A tyrosine sits midway along a helix of the CMD domain protein from Chloroflexota, offering a binder a broad aromatic ring on a largely helical surface. Here an 88-residue minibinder is edited against that site.

Target sequence: MLDIFQTVVAKAAGITSDSKLASVFSGRADLMELTENSHEASLRPKNYGGLSYSERAGLACRMAKLNNDQVLATHYEGLFGDGSQALSDPAFDGGSDSRLRAIIRHTDLITTNPKTAVAGDVAALQSVGMNDPDIVRLSQLIAFVSYQIRVVQSLRLMAEVA

Starting binder: MSLEEALDEALNDAAEKMMSLMALFFYLAAPSKSAGADLDDDDDDNSSLVRALREFLDSFASKDSDQFDKAVLKFLASAGDEIDEYEE

Predicted starting complex, target first:
């Protein structure tokens, strides 16, 4: 049985079994467990394809920083090891690596202004050699991390009001 | 609004926005495969993954928000298996 107070969401939101929100949080243990499973599927899938575990964690850290979420950023720094420090930095634009530039541009666009996504955004990823499965892998990661950030930040606001 | 209702609303709102983004992106990716597609939906080269997402969204169009949230998270948890099947 999963301890929902040991999930990434609970830790990032500062929720423990002693918190004012503990019973409310436990009331949705089903969704919190599914969220934790989705974290694993997005950050460490069995088949990572063309998007490595280190890159996934680095991009997730970048997304957390773009949303001013230092707790989640620190969580994801713990996951990417030595390989993705530059990728995790919102100031890094990919340098001379055309693949990284396209991935970063897409990640930042969706993170900061998702309503502007158009067919040309997919074509830009294809033009640097990303196949459709890898584009879907990137989209899965961005969608999950965006969901997670919204949930954590909502829980923190609820805790302040409680 | 109770704290329980506030949490449910936050979870549902986050899930809806996430799935709207996923649906749009997968839909946009499907036209990039149209060189191999024809006028019939049954022959789309990306049809297994895109169709699975479309069928999921259609089956929950007027659904209970609780079942929608669970279905979204279950889909994300299994998306790797769907991608692996597509690559074969």
């Amino acid at each position: 049985m999963l301890d929902i107070f040991q999930t990434v969401v609970a830790k990032a939101a500062g929720i423990t079994s002693d918190s004012k929100l503990a019973s409310v949080f436990s009331g949705r243990a089903d969704l919190m467990e599914l969220t934790e499973n989705s974290h694993e599927a997005s950050l460490r899938p069995k088949n990572y394809g063309g998007l490595s575990y280190s890159e996934r964690a680095g991009l997730a850290c970048r997304m957390a920083k773009l949303n001013n979420d230092q707790v989640l950023a620190t969580h994801y720094e713990g996951l990417f090891g030595d390989g993705s420090q530059a990728l995790s930095d919102p100031a890094f634009d990919g340098g001379s690596d055309s693949r990284l530039r396209a991935i970063i541009r897409h990640t930042d666009l969706i993170t900061t202004n998702p309503k502007t996504a158009v067919a040309g955004d997919v074509a830009a990823l294809q033009s640097v050699g990303m196949n459709d499965p890898d584009i879907v892998r990137l989209s899965q990661l961005i969608a999950f991390v965006s969901y997670q950030i919204r949930v954590v930040q909502s829980l923190r606001l609820m805790a302040e009001v409680a | 609004m109770s704290l329980e209702e506030a949490l449910d609303e936050a979870l549902n709102d986050a899930a809806e926005k996430m799935m709207s983004l996923m649906a749009l992106f997968f839909y946009l990716a499907a036209p990039s495969k149209s060189a191999g597609a024809d006028l019939d939906d049954d022959d789309d080269d990306n049809s297994s993954l895109v169709r699975a997402l479309r069928e999921f969204l259609d089956s929950f169009a007027s659904k209970d928000s609780d079942q929608f949230d669970k279905a979204v998270l279950k889909f994300l948890a299994s998306a790797g298996d769907e991608i692996d099947e597509y690559e074969e």

All structures and binding effects below are computed, and confirming them would take experiments. Each variant edits the incumbent, the best binder so far.

## Variant 1: position 22

The starting binder has no reliable placement on the target, so its contacts are unknown. What does shortening a first-helix side chain with M22->A do?

Result: The edit is predicted to be neutral and is not kept. The alanine makes no consistent target contact.

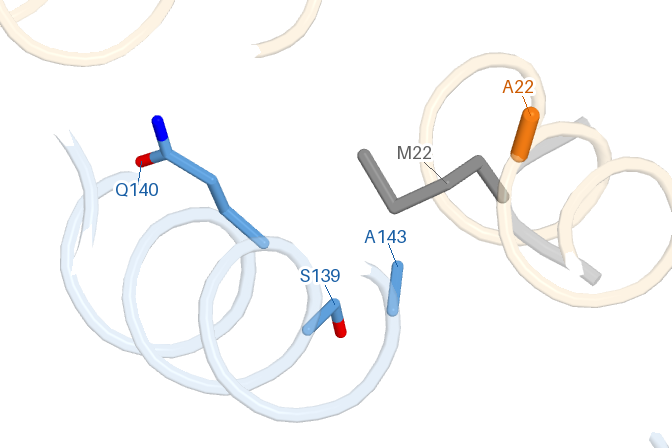
M22->A near target S139, Q140 and A143, with the old side chain gray, the new one orange and target residues blue. Throughout, dashed lines are the polar contacts of just the one model drawn; the text counts only contacts that most of the models share.

## Variant 2: position 7

What if L7->R puts a positive charge in the same helix?

Result: The variant is inferior by the score. Its placement remains uncertain, so contacts cannot explain why.

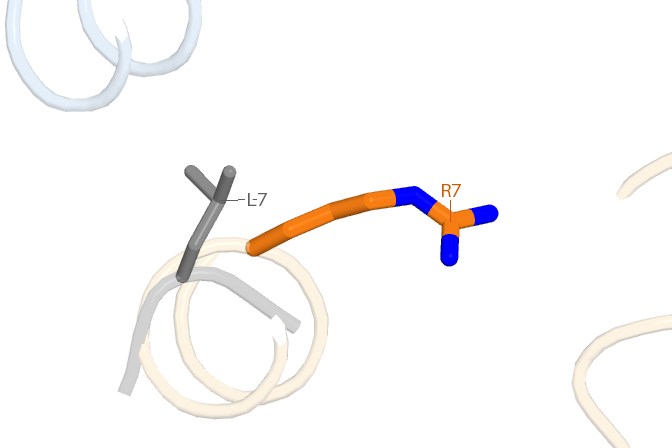
L7->R, with the old binder overlaid on the new pose and no target residue near enough to draw.

## Variant 3: positions 15, 22 and 86

How does A15->K + M22->L + Y86->W, spanning the first and third helices, fare?

Result: The combination is predicted to be deleterious. No binding mode emerges, and no single edit can be blamed.

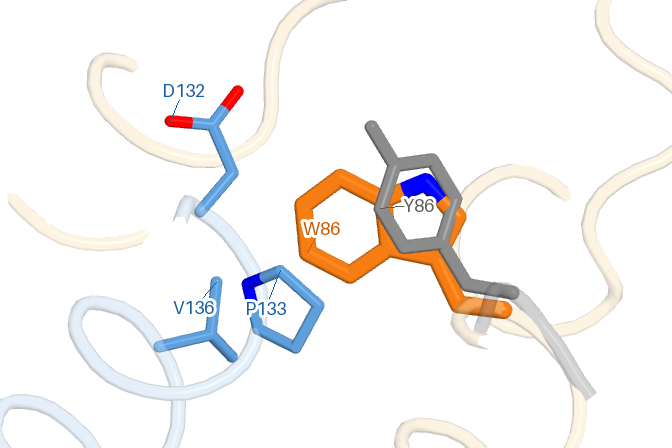
Y86->W near target D132, P133 and V136.

## Variant 4: position 6

Does adding a ring with A6->H matter?

Result: It is predicted to be tolerated, with no gain and no settled pose. The starting design stays.

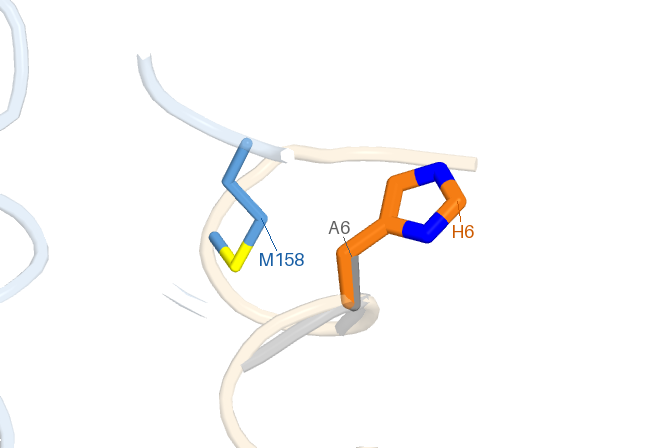
A6->H near target M158.

## Variant 5: aspartate at 14

What happens when A14->D adds an acid to the first helix?

Result: The edit is predicted to be damaging, with no dependable contacts to interpret.

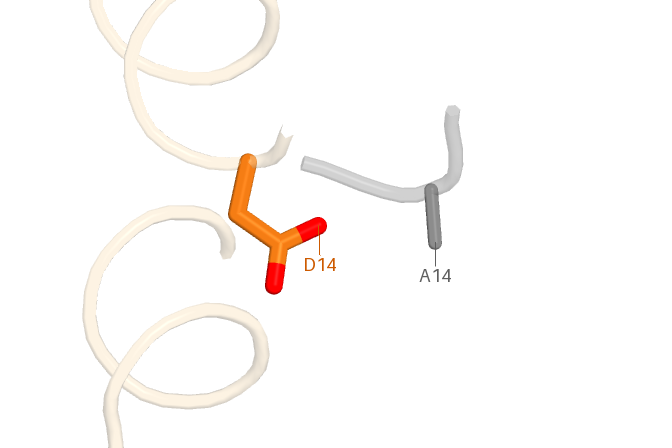
A14->D, with the old binder overlaid on the new pose and no target residue in range.

## Variant 6: positions 14 and 77

What about A14->G + A77->S, which keeps both positions small?

Result: The pair is predicted to be neutral and is dropped. Placement is still unresolved.

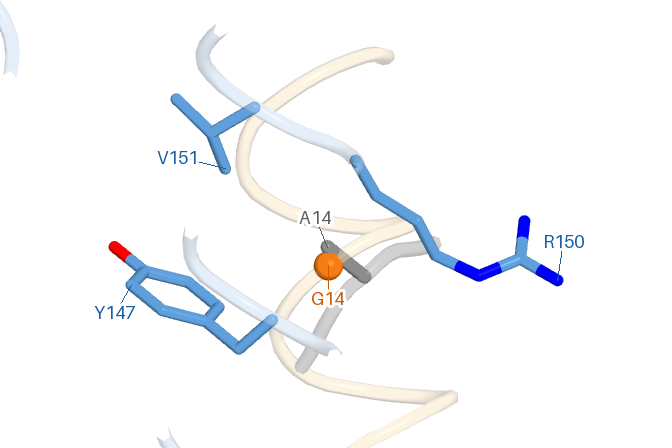
A14->G near target Y147, R150 and V151.

## Variant 7: asparagine at 14

How does the polar but uncharged A14->N compare?

Result: It is inferior by the score, again without a clear pose. Since aspartate also loses while the glycine variant holds level, size or polarity may matter more here than charge.

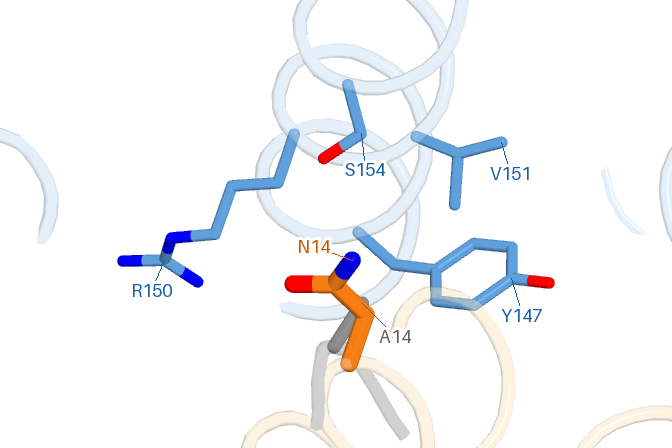
A14->N near target Y147, R150, V151 and S154.

## Variant 8: positions 21, 61 and 77

What does L21->I + A61->K + A77->I, one edit per helix, do to the starting design?

Result: It is predicted to be strongly beneficial and becomes the incumbent. A defined pose appears, with binder I21 against target I110 and A143, and binder I77 against target N37 and S38. Binder K61 has no lasting contact. The isoleucines plausibly anchor two helices by burying nonpolar surface, though none of the edits is tested alone.

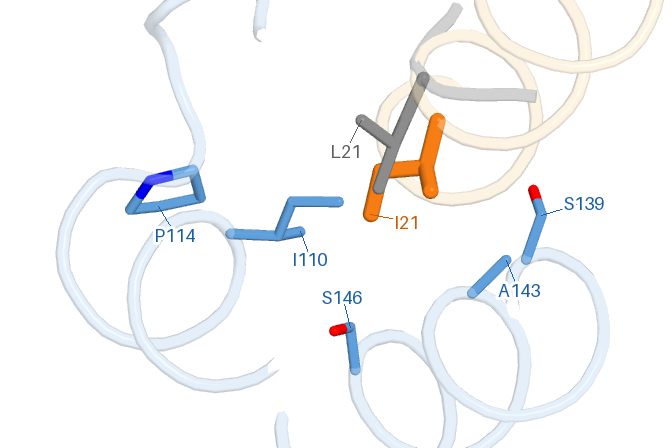
L21->I among target I110, P114, S139, A143 and S146.

## Variant 9: positions 25, 66 and 73

Binder F25 touches target H106, V122 and S139, and binder L73 touches target L34 and Y147. Binder D66 forms a salt bridge with target R28, near the like-charged D30. What follows from F25->Y + D66->E + L73->G?

Result: The set is predicted to be severely damaging, and the defined pose disappears. Glycine removes a packing side chain and may loosen the helix, while tyrosine's hydroxyl may fit poorly.

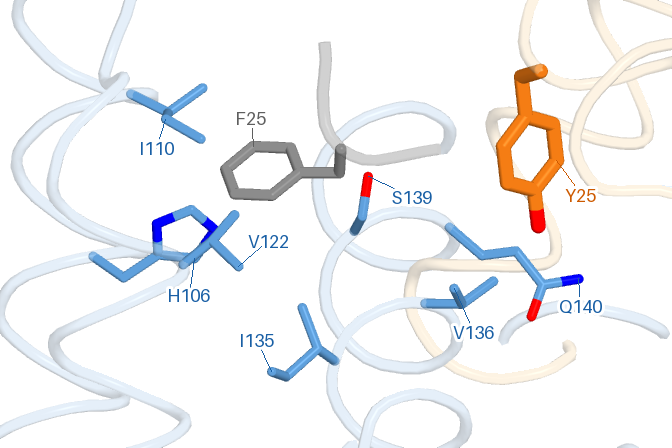
F25->Y overlaid on the earlier pose, near target H106, I110, V122 and S139.

## Variant 10: positions 15, 73 and 77

Binder A15 grazes target Y147, while binder L73 and I77 together cover target L34, N37, S38 and Y147. How does A15->M + L73->K + I77->T fare?

Result: It is far inferior by the score and cannot be placed reliably. Making two packing residues charged or polar probably undermines the third helix's contact surface.

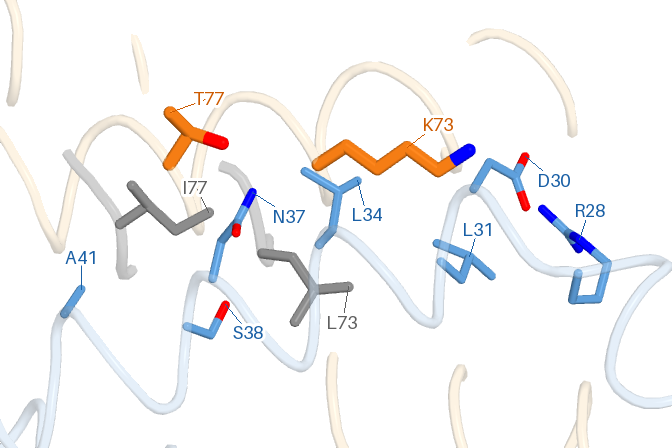
L73->K + I77->T overlaid on the earlier pose, near target L31, L34, N37 and S38.

## Variant 11: positions 9, 17 and 77

Binder E9 has no regular partner, K17 lies against the like-charged target R150, and I77 meets target N37 and S38. What does E9->A + K17->P + I77->Q do?

Result: It is predicted to be strongly deleterious. Binder P17 touches target P114 and R150, Q77 shifts to target A41, and L76 loses target S38. Despite some new contacts elsewhere, a proline within a helix and the loss of isoleucine may outweigh any relief from repulsion.

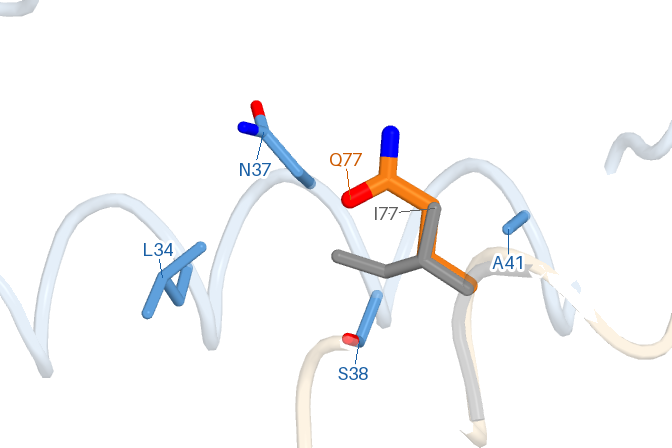
I77->Q near target L34, N37, S38 and A41.

## Variant 12: positions 32 and 86

Neither binder S32 nor Y86 consistently touches the target. Does S32->L + Y86->I make a difference?

Result: The pair is inferior by the score. Neither replacement engages the target, and binder D84 loses its hydrogen bond to target N47, suggesting an indirect effect.

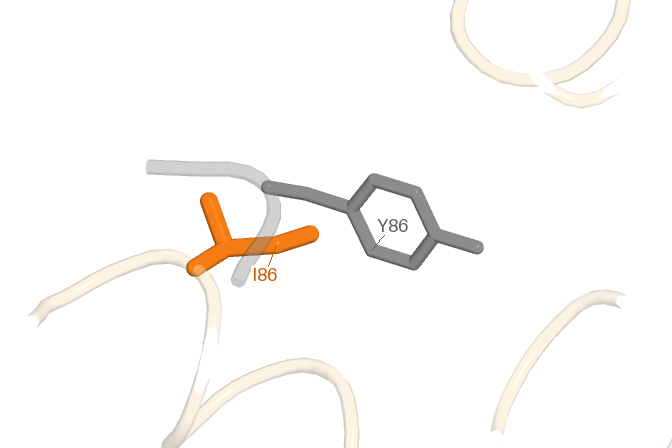
Y86->I, with no target residue close enough to show.

## Variant 13: positions 6, 18 and 77

Binder A6 rests on target M158, M18 on target A143 and Y147, and I77 on target N37 and S38. What comes of A6->F + M18->E + I77->A?

Result: The combination is predicted to be highly damaging, leaving no trustworthy pose. Putting a charge against a nonpolar patch and trimming the isoleucine are both plausible causes.

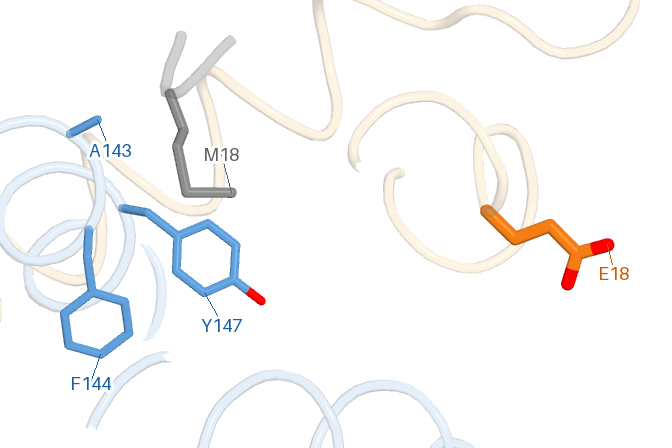
M18->E overlaid on the earlier pose, near target A143, F144 and Y147.

## Variant 14: position 79

Binder A79 only brushes target Q140. What does lengthening it with A79->M do?

Result: The edit is predicted to be advantageous and joins the incumbent. Methionine lies against target Q140, probably filling space that alanine cannot reach. Elsewhere, binder I77 gains target L34, and binder L28 replaces L24 against target V118.

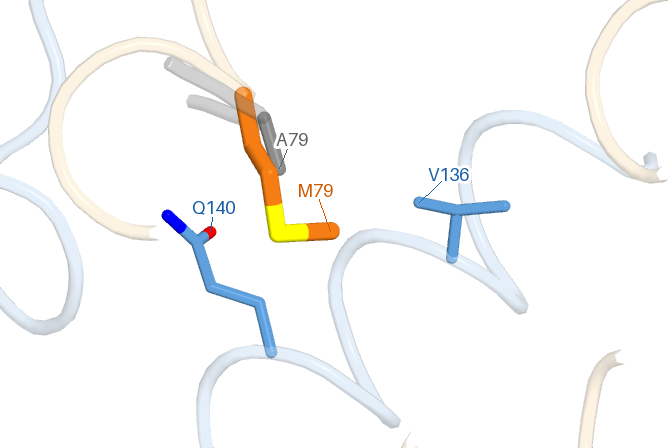
A79->M near target V136 and Q140.

## Variant 15: positions 28 and 84

The binder's loop residue L28 contacts target A117, V118, A119 and V122, and its D84 hydrogen-bonds to target N47. How does L28->R + D84->H compare?

Result: The pair is predicted to be neutral and is not kept. The arginine retains only target A119, and the histidine touches target N47 without the hydrogen bond. The contacts do not explain why these losses cost so little.

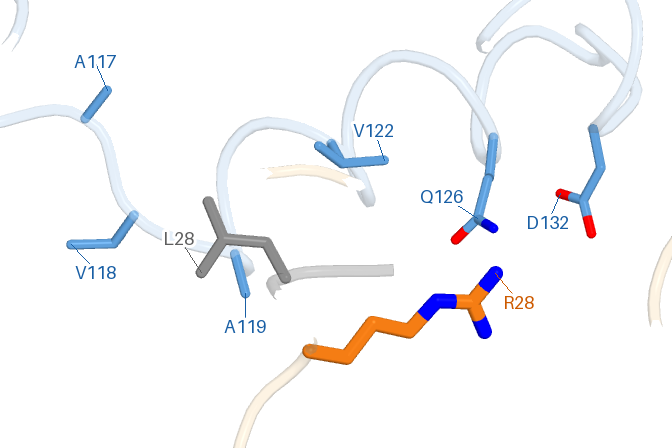
L28->R near target A117, V118, A119, V122 and D132.

## Variant 16: positions 4 and 28

Binder E4 touches target V24, and binder L28 still occupies its nonpolar patch. What about E4->I + L28->R?

Result: This variant is superior by the score, and both edits carry forward. Binder I4 keeps the contact with target V24, plausibly a better match for valine. Binder R28 now touches target V122 and forms a salt bridge with target D132, which also gains a hydrogen bond from binder S47. The same arginine lacks that bridge in the previous variant, so its value may depend on context.

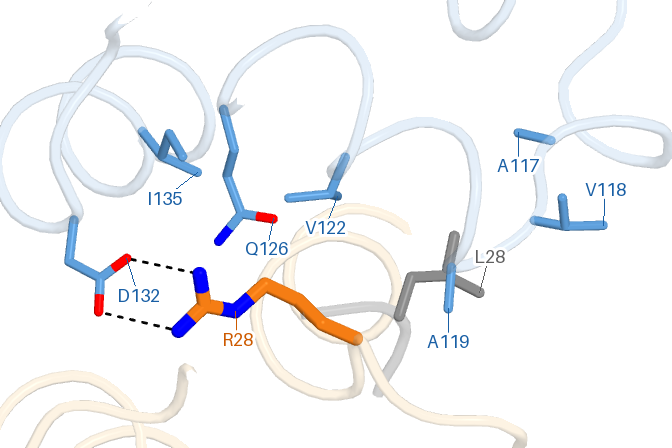
L28->R near target V122, Q126, D132 and I135.

## Variant 17: positions 25 and 29

Binder F25 nestles among target H106, I110, L125, I135, L138, S139 and I142, while binder A29 skims target A119. What does F25->E + A29->V change?

Result: The pair is predicted to be deleterious. Glutamate hydrogen-bonds to target H106 and S139 but gives up the nonpolar contacts. Valine reaches target V122, and binder S47 loses a hydrogen bond to target D132. The new bonds probably cannot repay the cost of replacing a buried ring with a charge.

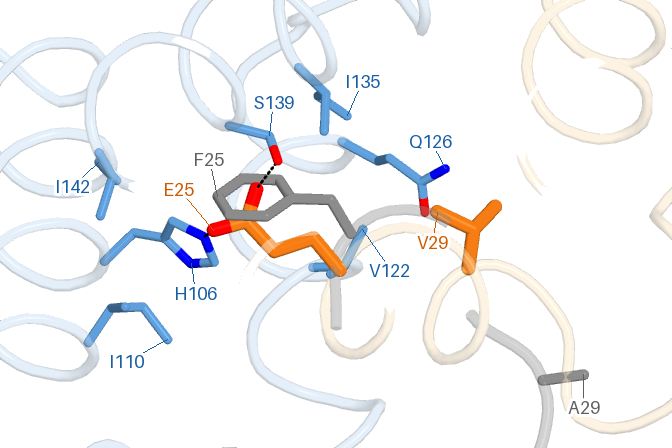
F25->E + A29->V among target H106, I110, V122, I135, S139 and I142.

## Variant 18: positions 29, 72 and 76

Binder A29 hardly reaches target A119, V72 has no stable target contact, and L76 leans on target Q140 and F144. How does A29->V + V72->I + L76->Q fare?

Result: It is inferior by the score. Binder V29 and I72 find no partner. Glutamine adds a hydrogen bond to the backbone of target Q140 but loses F144, and binder L73 loses its backbone hydrogen bond to target S38. Nonpolar packing may again be worth more than an added polar bond.

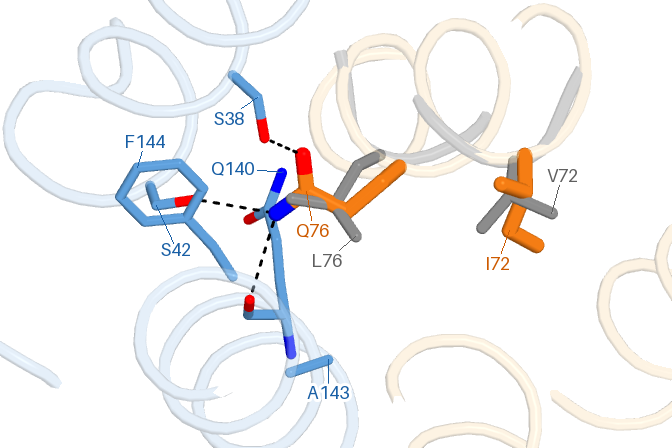
V72->I + L76->Q near target S38, S42, Q140, A143 and F144.

## What the target wants

The best design is variant 16, which carries E4->I + L21->I + L28->R + A61->K + A77->I + A79->M. It is far superior to the start by the score, with a confidently predicted interface.

Final binder: MSLIEALDEALNDAAEKMMSIMALFFYRAAPSKSAGADLDDDDDDNSSLVRALREFLDSFKSKDSDQFDKAVLKFLISMGDEIDEYEE

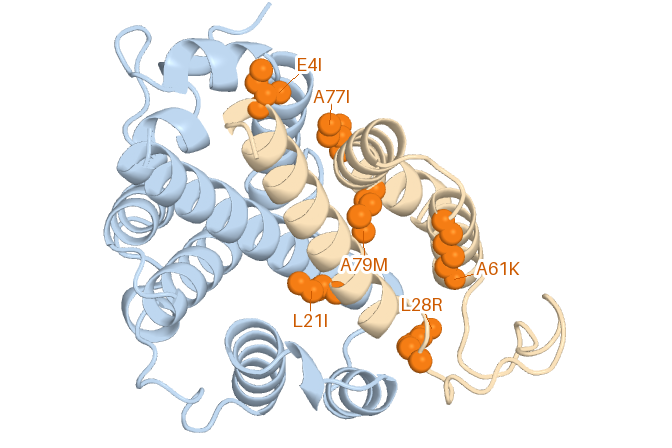
The final complex, with the target pale blue, the binder pale orange and side chains that differ from the start as orange spheres.

The predictions favor nonpolar faces on the binder's first and third helices. On the first, that means M18 against target A143 and Y147, I21 against target I110, and the ring of F25 in the pocket by target H106 and I142. Binder position 14, facing target Y147, seems best kept small. On the third, they favor large hydrophobic side chains: L73 on target L34 and Y147, L76 on target F144, I77 on target L34, N37 and S38, and M79 on target Q140. Only M79's gain is isolated by a single edit.

Around this core, the modelled interface pairs opposite charges: binder R28 with target D132, and binder D8 and D66 with target R28. The predictions disfavor variants that put polar or charged residues at the core positions, even when hydrogen bonds result, as well as those that shrink binder positions 73 or 77 or place proline in the first helix.